Designing a minibinder against a Prevotellaceae HEPN domain-containing protein

The starting design was a helical minibinder of 81 residues, and it could not be placed with confidence anywhere on its target, a HEPN domain-containing protein from Prevotellaceae. Nothing was measured in a laboratory: structures and outcomes alike came from a computer model.

The target sequence was: MDQVNKNTLISLQVEKAKRFLTQADEMVELKHWDLAANRYYYACFHAVQALFIAKGVNAHTHAGINTQFSLHFVKTGIVDISYGSFLARMFQLRQKADYNCAYEISENDILEIIGLSHDFIKNILKLVK

The starting binder was: MKAKNMTAKELLELFAKENPQYGMVFDENGNLTLENPSAPAPDIIRAGLSAKRFVKAQGASPEQLDEVDDFVSDMYDRLLQ

Folding the sequences together gives this model.
């Protein structure tokens, strides 16, 4: 992949992360907690995808993302262990929101992650360049 | 219904047929969209979630779910501007 194409892909992922974060905040305002969970997770996912492209890390599945993030960024000390724990937490929350009809995502579930999601994305995007 | 040997597009077409209330369709360019592309953001997002849930219930593999995710994400990107 040449550098121009790589930078274009990074920019697309960064823009998706920012848009989805805004959408997540809007879903919170509308009290759609399950939709907010979905949007916060995907915002974090695209921020991590931007980082992976920038650093040449290959991961194309949601499970692979968590594993590769831990291996390349947490275990190496580039980010604190809390970042890996948070990404895993967001993946589980998204799994519940998307696939578990019996589980109701609550206001309390979401209120705990708003600030953390914003901080996670901000700090990940600093690493992208 | 078993998802084996079905493409992500075929699975989404099955979803659209079985769940017409969401108005999910493929346009003439092969892009996933809604019959009402100006629907409120919660309706657009919920349509995509419902599609992913349906496809998983059909026994889709992780790879098939990722391909469905790609279609749904592309739809969100176009409609949630």
């Amino acid at each position: 992949m040449d550098q121009v194409n790589k930078n274009t892909l990074i920019s697309l992922q960064v823009e998706k992360a920012k848009r989805f974060l805004t959408q997540a905040d809007e879903m919170v305002e509308l009290k759609h907690w399950d939709l907010a969970a979905n949007r916060y997770y995907y915002a974090c996912f695209h921020a991590v995808q931007a980082l992976f492209i920038a650093k040449g890390v290959n991961a194309h599945t949601h499970a692979g993302i968590n594993t590769q993030f831990s291996l390349h960024f947490v275990k190496t000390g580039i980010v604190d262990i809390s970042y890996g724990s948070f990404l895993a937490r967001m993946f589980q929350l998204r799994q519940k929101a998307d696939y578990n009809c019996a589980y109701e995502i609550s206001e309390n579930d979401i209120l705990e992650i708003i600030g953390l999601s914003h901080d996670f994305i901000k700090n990940i995007l600093k690493l992208v360049k | 219904m078993k998802a084996k040997n079905m493409t992500a597009k075929e699975l989404l077409e099955l979803f659209a047929k079985e769940n017409p209330q969401y108005g999910m369709v493929f346009d003439e360019n092969g892009n996933l969209t809604l019959e009402n592309p100006s629907a409120p953001a919660p309706d657009i997002i919920r349509a995509g979630l419902s599609a992913k849930r349906f496809v998983k219930a059909q026994g889709a593999s992780p790879e098939q779910l990722d391909e469905v995710d790609d279609f749904v994400s592309d739809m969100y990107d176009r409609l949630l501007q």

A script chose the replacements, and each design was built from and compared with the best so far, which we will call the template. Replacements were always in the binder.

The first design changed proline 42 to serine and isoleucine 45 to leucine, both in the second helix. Predicted affinity increased greatly, and this became the template. The binder now had a defined position, with Ser42 against the target's Met27 and Leu45 among the target's Met27, Leu35 and Arg39. Leucine branches farther from the backbone than isoleucine and may have fitted this largely nonpolar patch better, while losing proline may have relaxed the helix. Neither replacement could be credited alone.

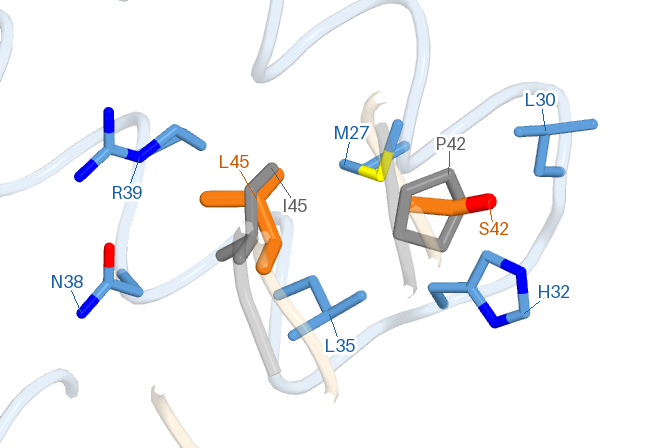
Proline 42 to serine and isoleucine 45 to leucine, with old side chains gray, new ones orange, and target residues including Met27, Leu35 and Arg39 blue. Each close-up shows one of several predicted models, with close polar atoms joined by dashes; some don't hold up in repeat predictions, and the text doesn't count them.

In the third helix, the next design changed aspartate 69 to asparagine and serine 73 to valine. Predicted binding was reduced, so the template stood. Val73 made fuller contact with the target's Tyr42 than serine had, and Asn69 kept the hydrogen bond to that tyrosine. However, the neutral amide gave up aspartate's salt bridge to the target's Arg94, which probably outweighed any relief from repulsion by the target's Asp98.

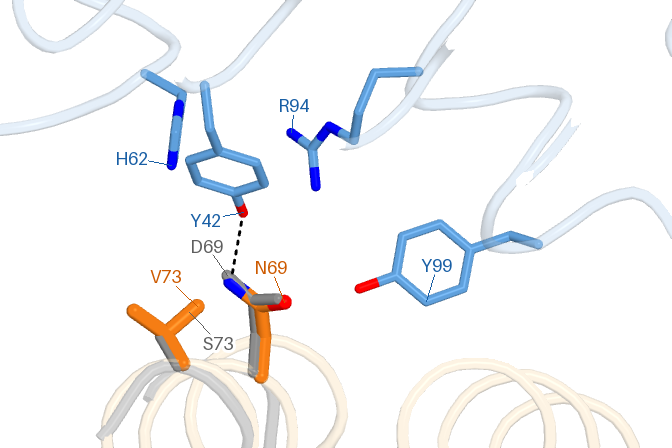
Aspartate 69 to asparagine and serine 73 to valine, near the target's Tyr42 and Arg94.

Valine 72 to leucine, in the same helix, was expected to hurt and was dropped. Neither side chain touched the target consistently, but the binder's Leu49 lost contact with the target's Asp34. The larger residue may have altered how the binder's helices fitted together.

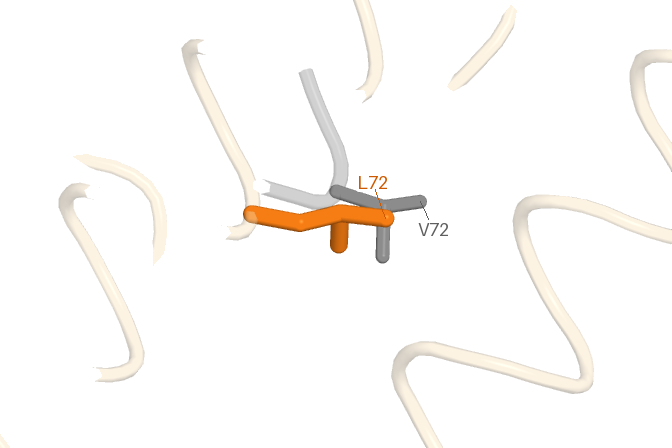
Valine 72 to leucine, with no target residue close enough to show.

Then came lysine 52 to arginine, in the second helix, with aspartate 69 to methionine. Predicted affinity decreased sharply, and neither was kept. Lys52 had formed a salt bridge with the target's Asp98, and Asp69 another with its Arg94; now the binder could no longer be placed reliably. Methionine cannot supply the negative charge, and arginine may have been awkward so near the target's positive Arg94.

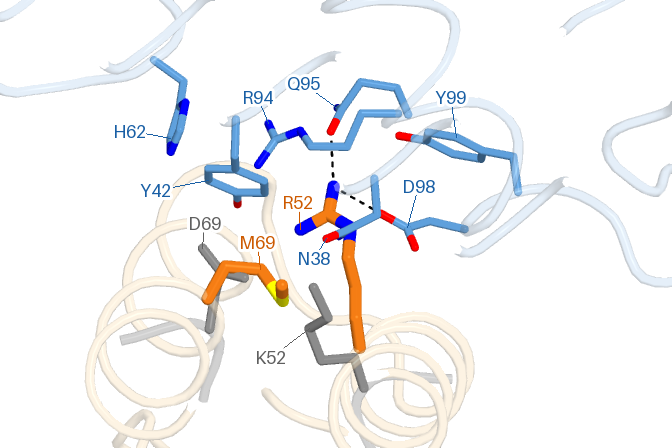
Lysine 52 to arginine and aspartate 69 to methionine, with the target's Tyr42, Arg94, Asp98 and Tyr99.

The following design changed arginine 53 to histidine in the second helix and tyrosine 76 to tryptophan in the third. Predicted binding was improved, and both entered the template. His53 gave up arginine's salt bridge to the target's Asp34, but hydrogen-bonded to the target backbone at Asp98 as well as Ala97, and stayed against Cys101. Tyr76 had rested on the target's Arg39, whereas tryptophan's broader ring system covered Asn38 too. A closer fit at either site could have contributed.

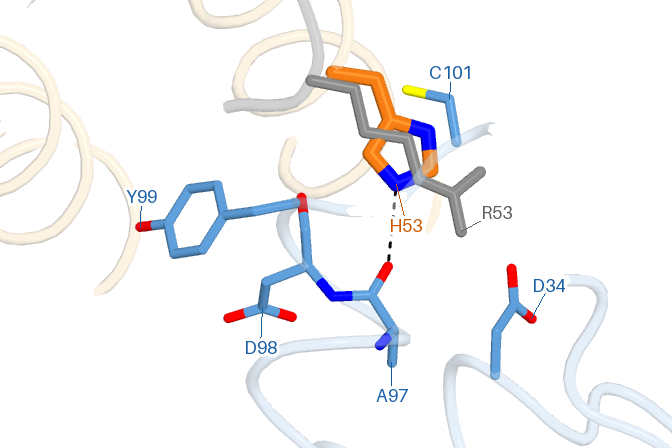
Arginine 53 to histidine, beside the target's Asp34, Ala97, Asp98 and Cys101.

Farther along the second helix, lysine 56 to valine increased predicted affinity and was carried forward. Lysine had only grazed the target's Tyr99, while valine settled against it. A compact nonpolar side chain plausibly suited the aromatic ring better than a long, flexible, charged one.

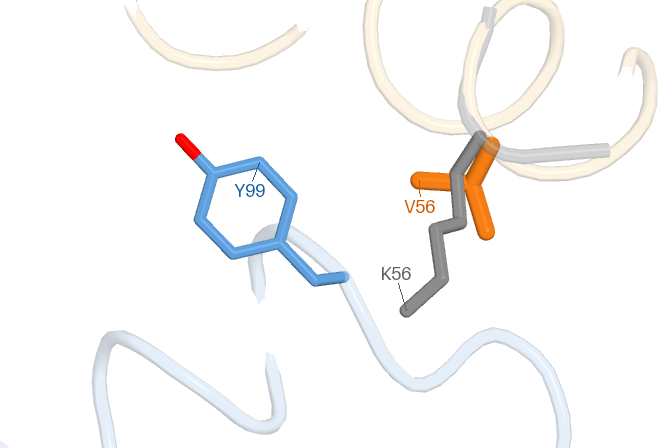
Lysine 56 to valine, next to the target's Tyr99.

Leucine 45 to arginine was then paired with arginine 46 to serine. Predicted binding was greatly reduced, and the pair was discarded. Ser46 lost the salt bridge to the target's Asp34 and the contact with its Leu35. Arg45 took over the bridge but left the target's Met27 and Arg39, and the binder shifted, bringing its Asp66 against the target's His62. Preserving a charge pair apparently did not make up for disturbing the nonpolar patch.

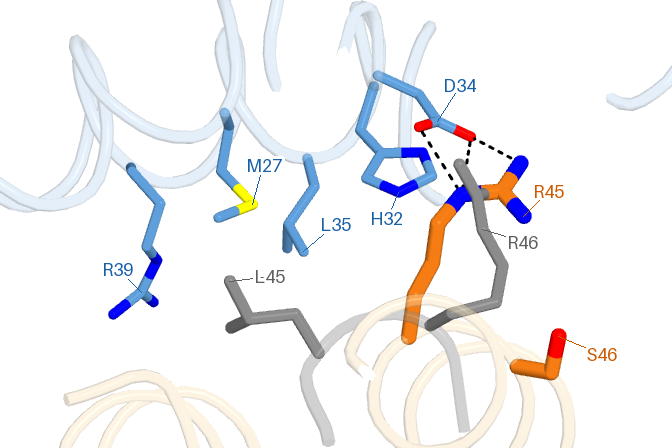
Leucine 45 to arginine and arginine 46 to serine, with the target's Met27, Asp34, Leu35 and Arg39.

With alanine 41 to leucine, in the second helix, predicted binding was essentially unchanged, and the template stayed. Alanine had made no lasting contact, whereas leucine reached the target's Gln23, Glu26 and Met27. Losses elsewhere may have cancelled that gain: the binder's Asp69 lost its hydrogen bond to the target's Tyr42, and the binder's Leu80 left the target's Gln23.

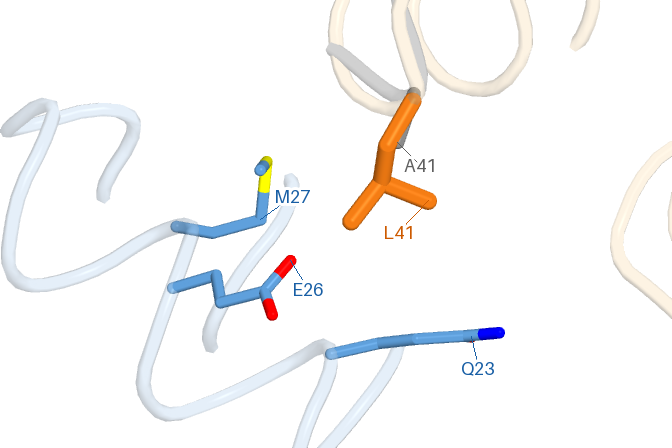
Alanine 41 to leucine, near the target's Gln23, Glu26 and Met27.

Next, tryptophan 76 to tyrosine restored the original residue there. Predicted affinity decreased, so tryptophan remained. The smaller ring only brushed the target's Arg39 and no longer covered its Asn38, while the binder's His53 stopped resting on the target's Asp98. This single replacement showed that tryptophan mattered in its own right, probably through its larger surface.

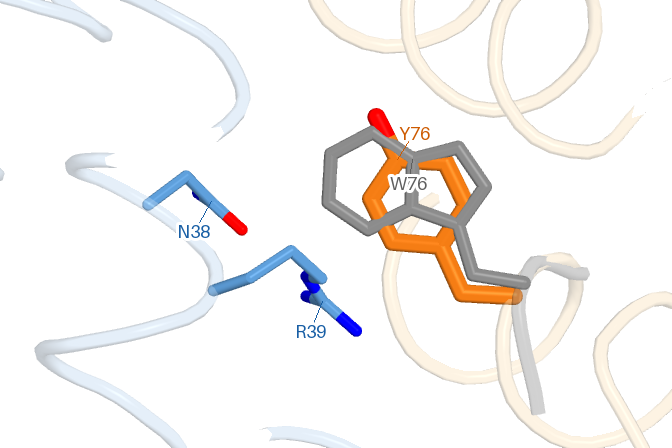
Tryptophan 76 to tyrosine, with the target's Asn38 and Arg39.

Another design combined tryptophan 76 to tyrosine with alanine 39 to methionine, in a loop. It was expected to hurt and was set aside. Position 39 had no stable target contact with either side chain, and Tyr76 merely skimmed the target's Asn38 and Arg39, so the missing tryptophan was again the likely cause.

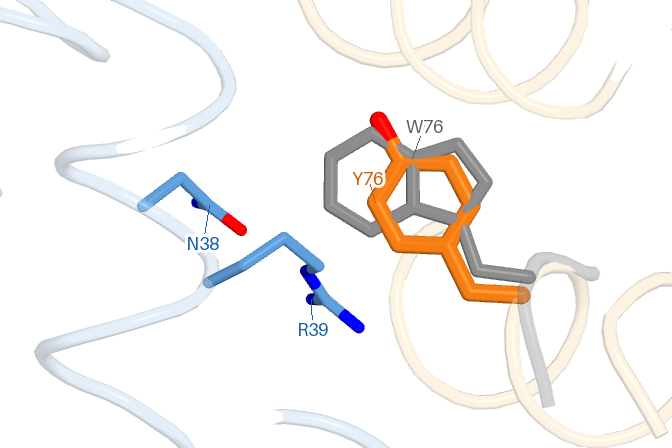
Tryptophan 76 to tyrosine in this design, beside the target's Asn38 and Arg39.

Alanine 41 to leucine returned alongside aspartate 74 to glutamate, in the third helix. Predicted affinity stayed about level, and neither was adopted. Neither acid at 74 engaged the target. Leu41 again met the target's Gln23, Glu26 and Met27 while the binder's Leu80 lost its hold on that glutamine, suggesting one contact traded for another.

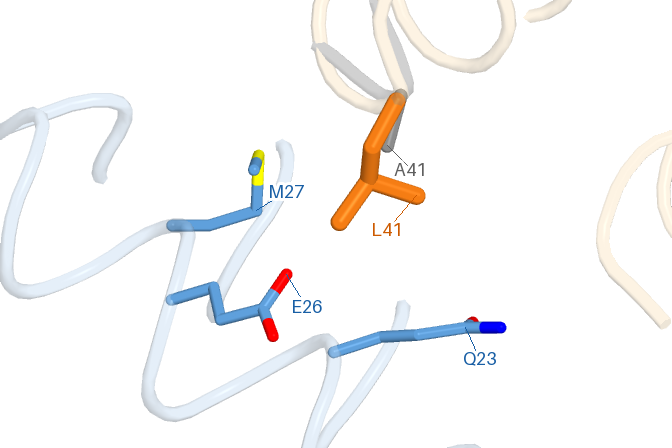
Alanine 41 to leucine in this design, with the target's Gln23, Glu26 and Met27.

In the second helix, leucine 45 to phenylalanine came with leucine 49 to arginine. Predicted binding was reduced, and both leucines stayed. Phe45 still touched the target's Met27 and Leu35, but not its Arg39. Leu49 had lain across the target's Asp34, Leu35 and Asp98, whereas arginine offered only a salt bridge to Asp34. The binder shifted and its Arg46 lost its own bridge to that aspartate, so packing seemed to have been sacrificed for little return.

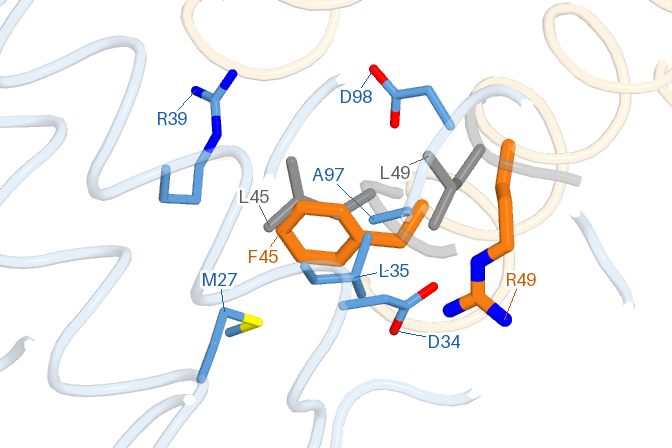
Leucine 45 to phenylalanine and leucine 49 to arginine, among the target's Met27, Asp34, Leu35 and Asp98.

Aspartate 77 to phenylalanine, in the third helix, caused a large decrease in predicted affinity and was rejected. Aspartate had formed a salt bridge with the target's Lys16. Phenylalanine lay against that lysine but could not complement its charge, and the binder's Trp76 also came away from the target's Arg39. The bridge may have helped hold this stretch of helix in place.

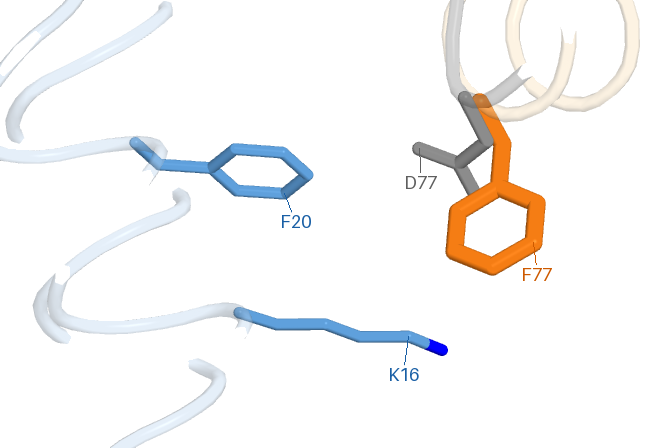
Aspartate 77 to phenylalanine, near the target's Lys16 and Phe20.

Glutamate 35 to asparagine left predicted binding about the same and was not retained. This loop position made no persistent target contact before or after, which fitted the lack of effect.

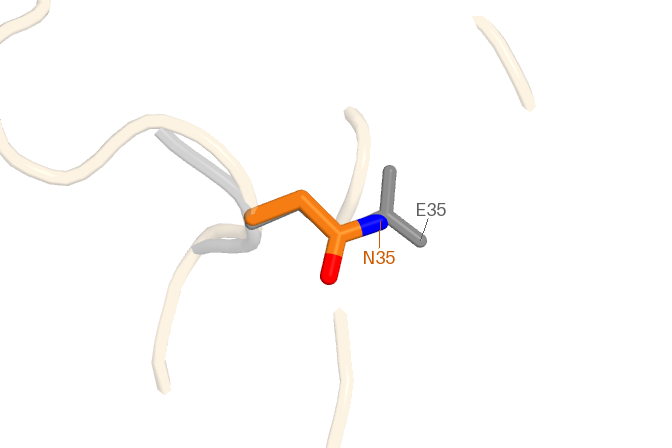
Glutamate 35 to asparagine, with no target residue near enough to draw.

Arginine 46 to proline was tried with valine 56 to tryptophan. Together they were expected to hurt, and the template held. Trp56 kept the contact with the target's Tyr99, hydrogen-bonded to its backbone and reached the target's Cys101. But Pro46 lost arginine's grip on the target's Asp34 and Leu35, and the binder moved, pulling Ser42 and Leu45 off the target's Met27. Proline may have distorted the helix, or tryptophan may have levered it away.

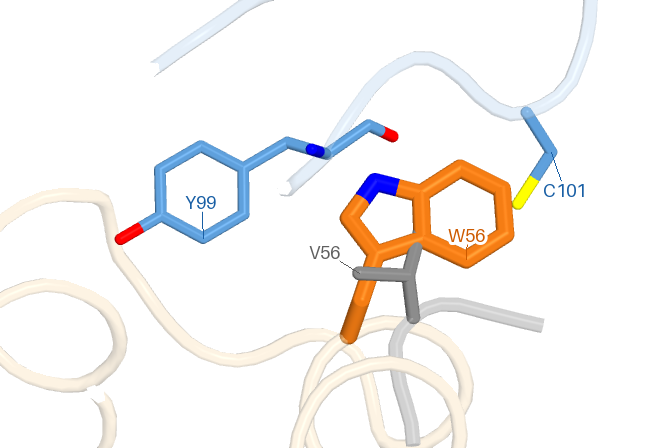
Valine 56 to tryptophan, with the target's Tyr99 and Cys101.

On its own, valine 56 to leucine decreased predicted affinity, so valine stayed. Both rested on the target's Tyr99, so that contact did not explain the difference. The binder's Lys52 did lose its packing against the target's Asp98, hinting that the longer side chain disturbed its surroundings.

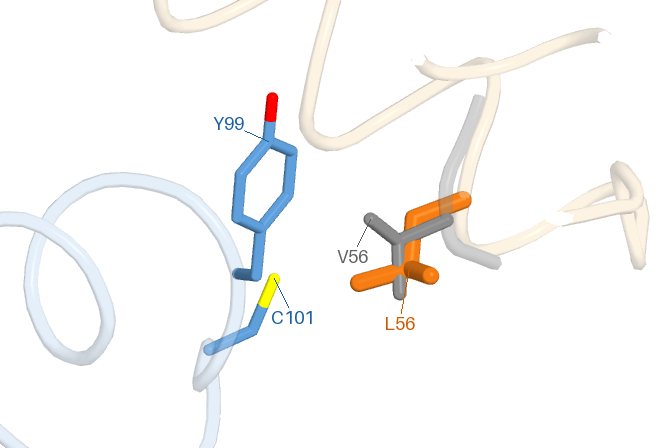
Valine 56 to leucine, beside the target's Tyr99 and Cys101.

Leucine 12 to phenylalanine, in the first helix, was combined with leucine 45 to alanine. Predicted binding was strongly reduced, and neither was kept. Position 12 had no regular target contact either way. Ala45 scarcely reached the target's Leu35 and missed its Met27 and Arg39. The binder shifted, and its Ser42 and Arg46 lost their contacts too. Removing leucine's bulk at 45 was the likelier cause, though an internal effect of Phe12 could not be excluded.

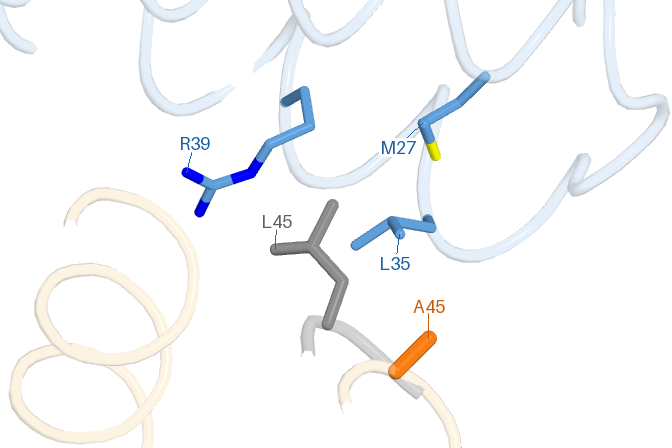
Leucine 45 to alanine, with the target's Met27, Leu35 and Arg39.

The best design overall carried proline 42 to serine, isoleucine 45 to leucine, arginine 53 to histidine, lysine 56 to valine and tyrosine 76 to tryptophan. Its predicted binding was greatly improved over the start, and its interface was modelled with confidence.

Its sequence was: MKAKNMTAKELLELFAKENPQYGMVFDENGNLTLENPSAPASDILRAGLSAKHFVVAQGASPEQLDEVDDFVSDMWDRLLQ

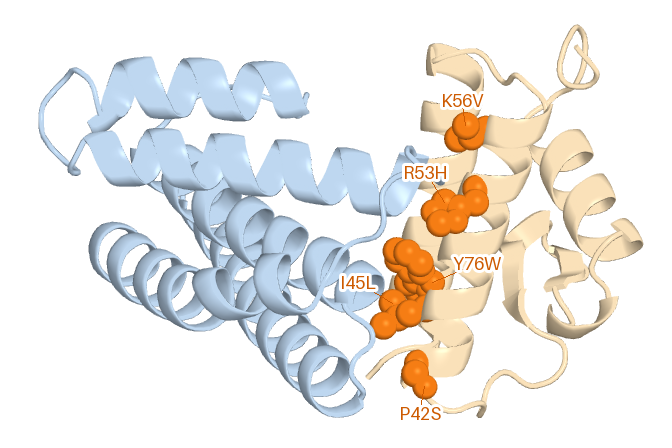
The whole final complex, with the target pale blue, the binder pale orange and side chains that differ from the start as orange spheres.

So what did this target want? Along the binder's second helix, the predictions favored leucines at 45 and 49 over the surface around the target's Met27 and Leu35, and a compact valine at 56 against its Tyr99. Ser42 and His53 belonged to the favored set, though neither was tested alone. On the third helix, the broad ring of Trp76 was preferred over the target's Asn38 and Arg39.

Around that packing, the predictions favored complementary charges: binder Arg46 with target Asp34, Lys52 with target Asp98, Asp69 with target Arg94, and Asp77 with target Lys16, only the last being tested in isolation. They went against designs that removed these charges, made position 45 tiny, aromatic or charged, put arginine at 49, or enlarged the valines at 56 and 72. Extra contacts brought no predicted gain where they displaced the packing and charge pairs already holding the binder in place.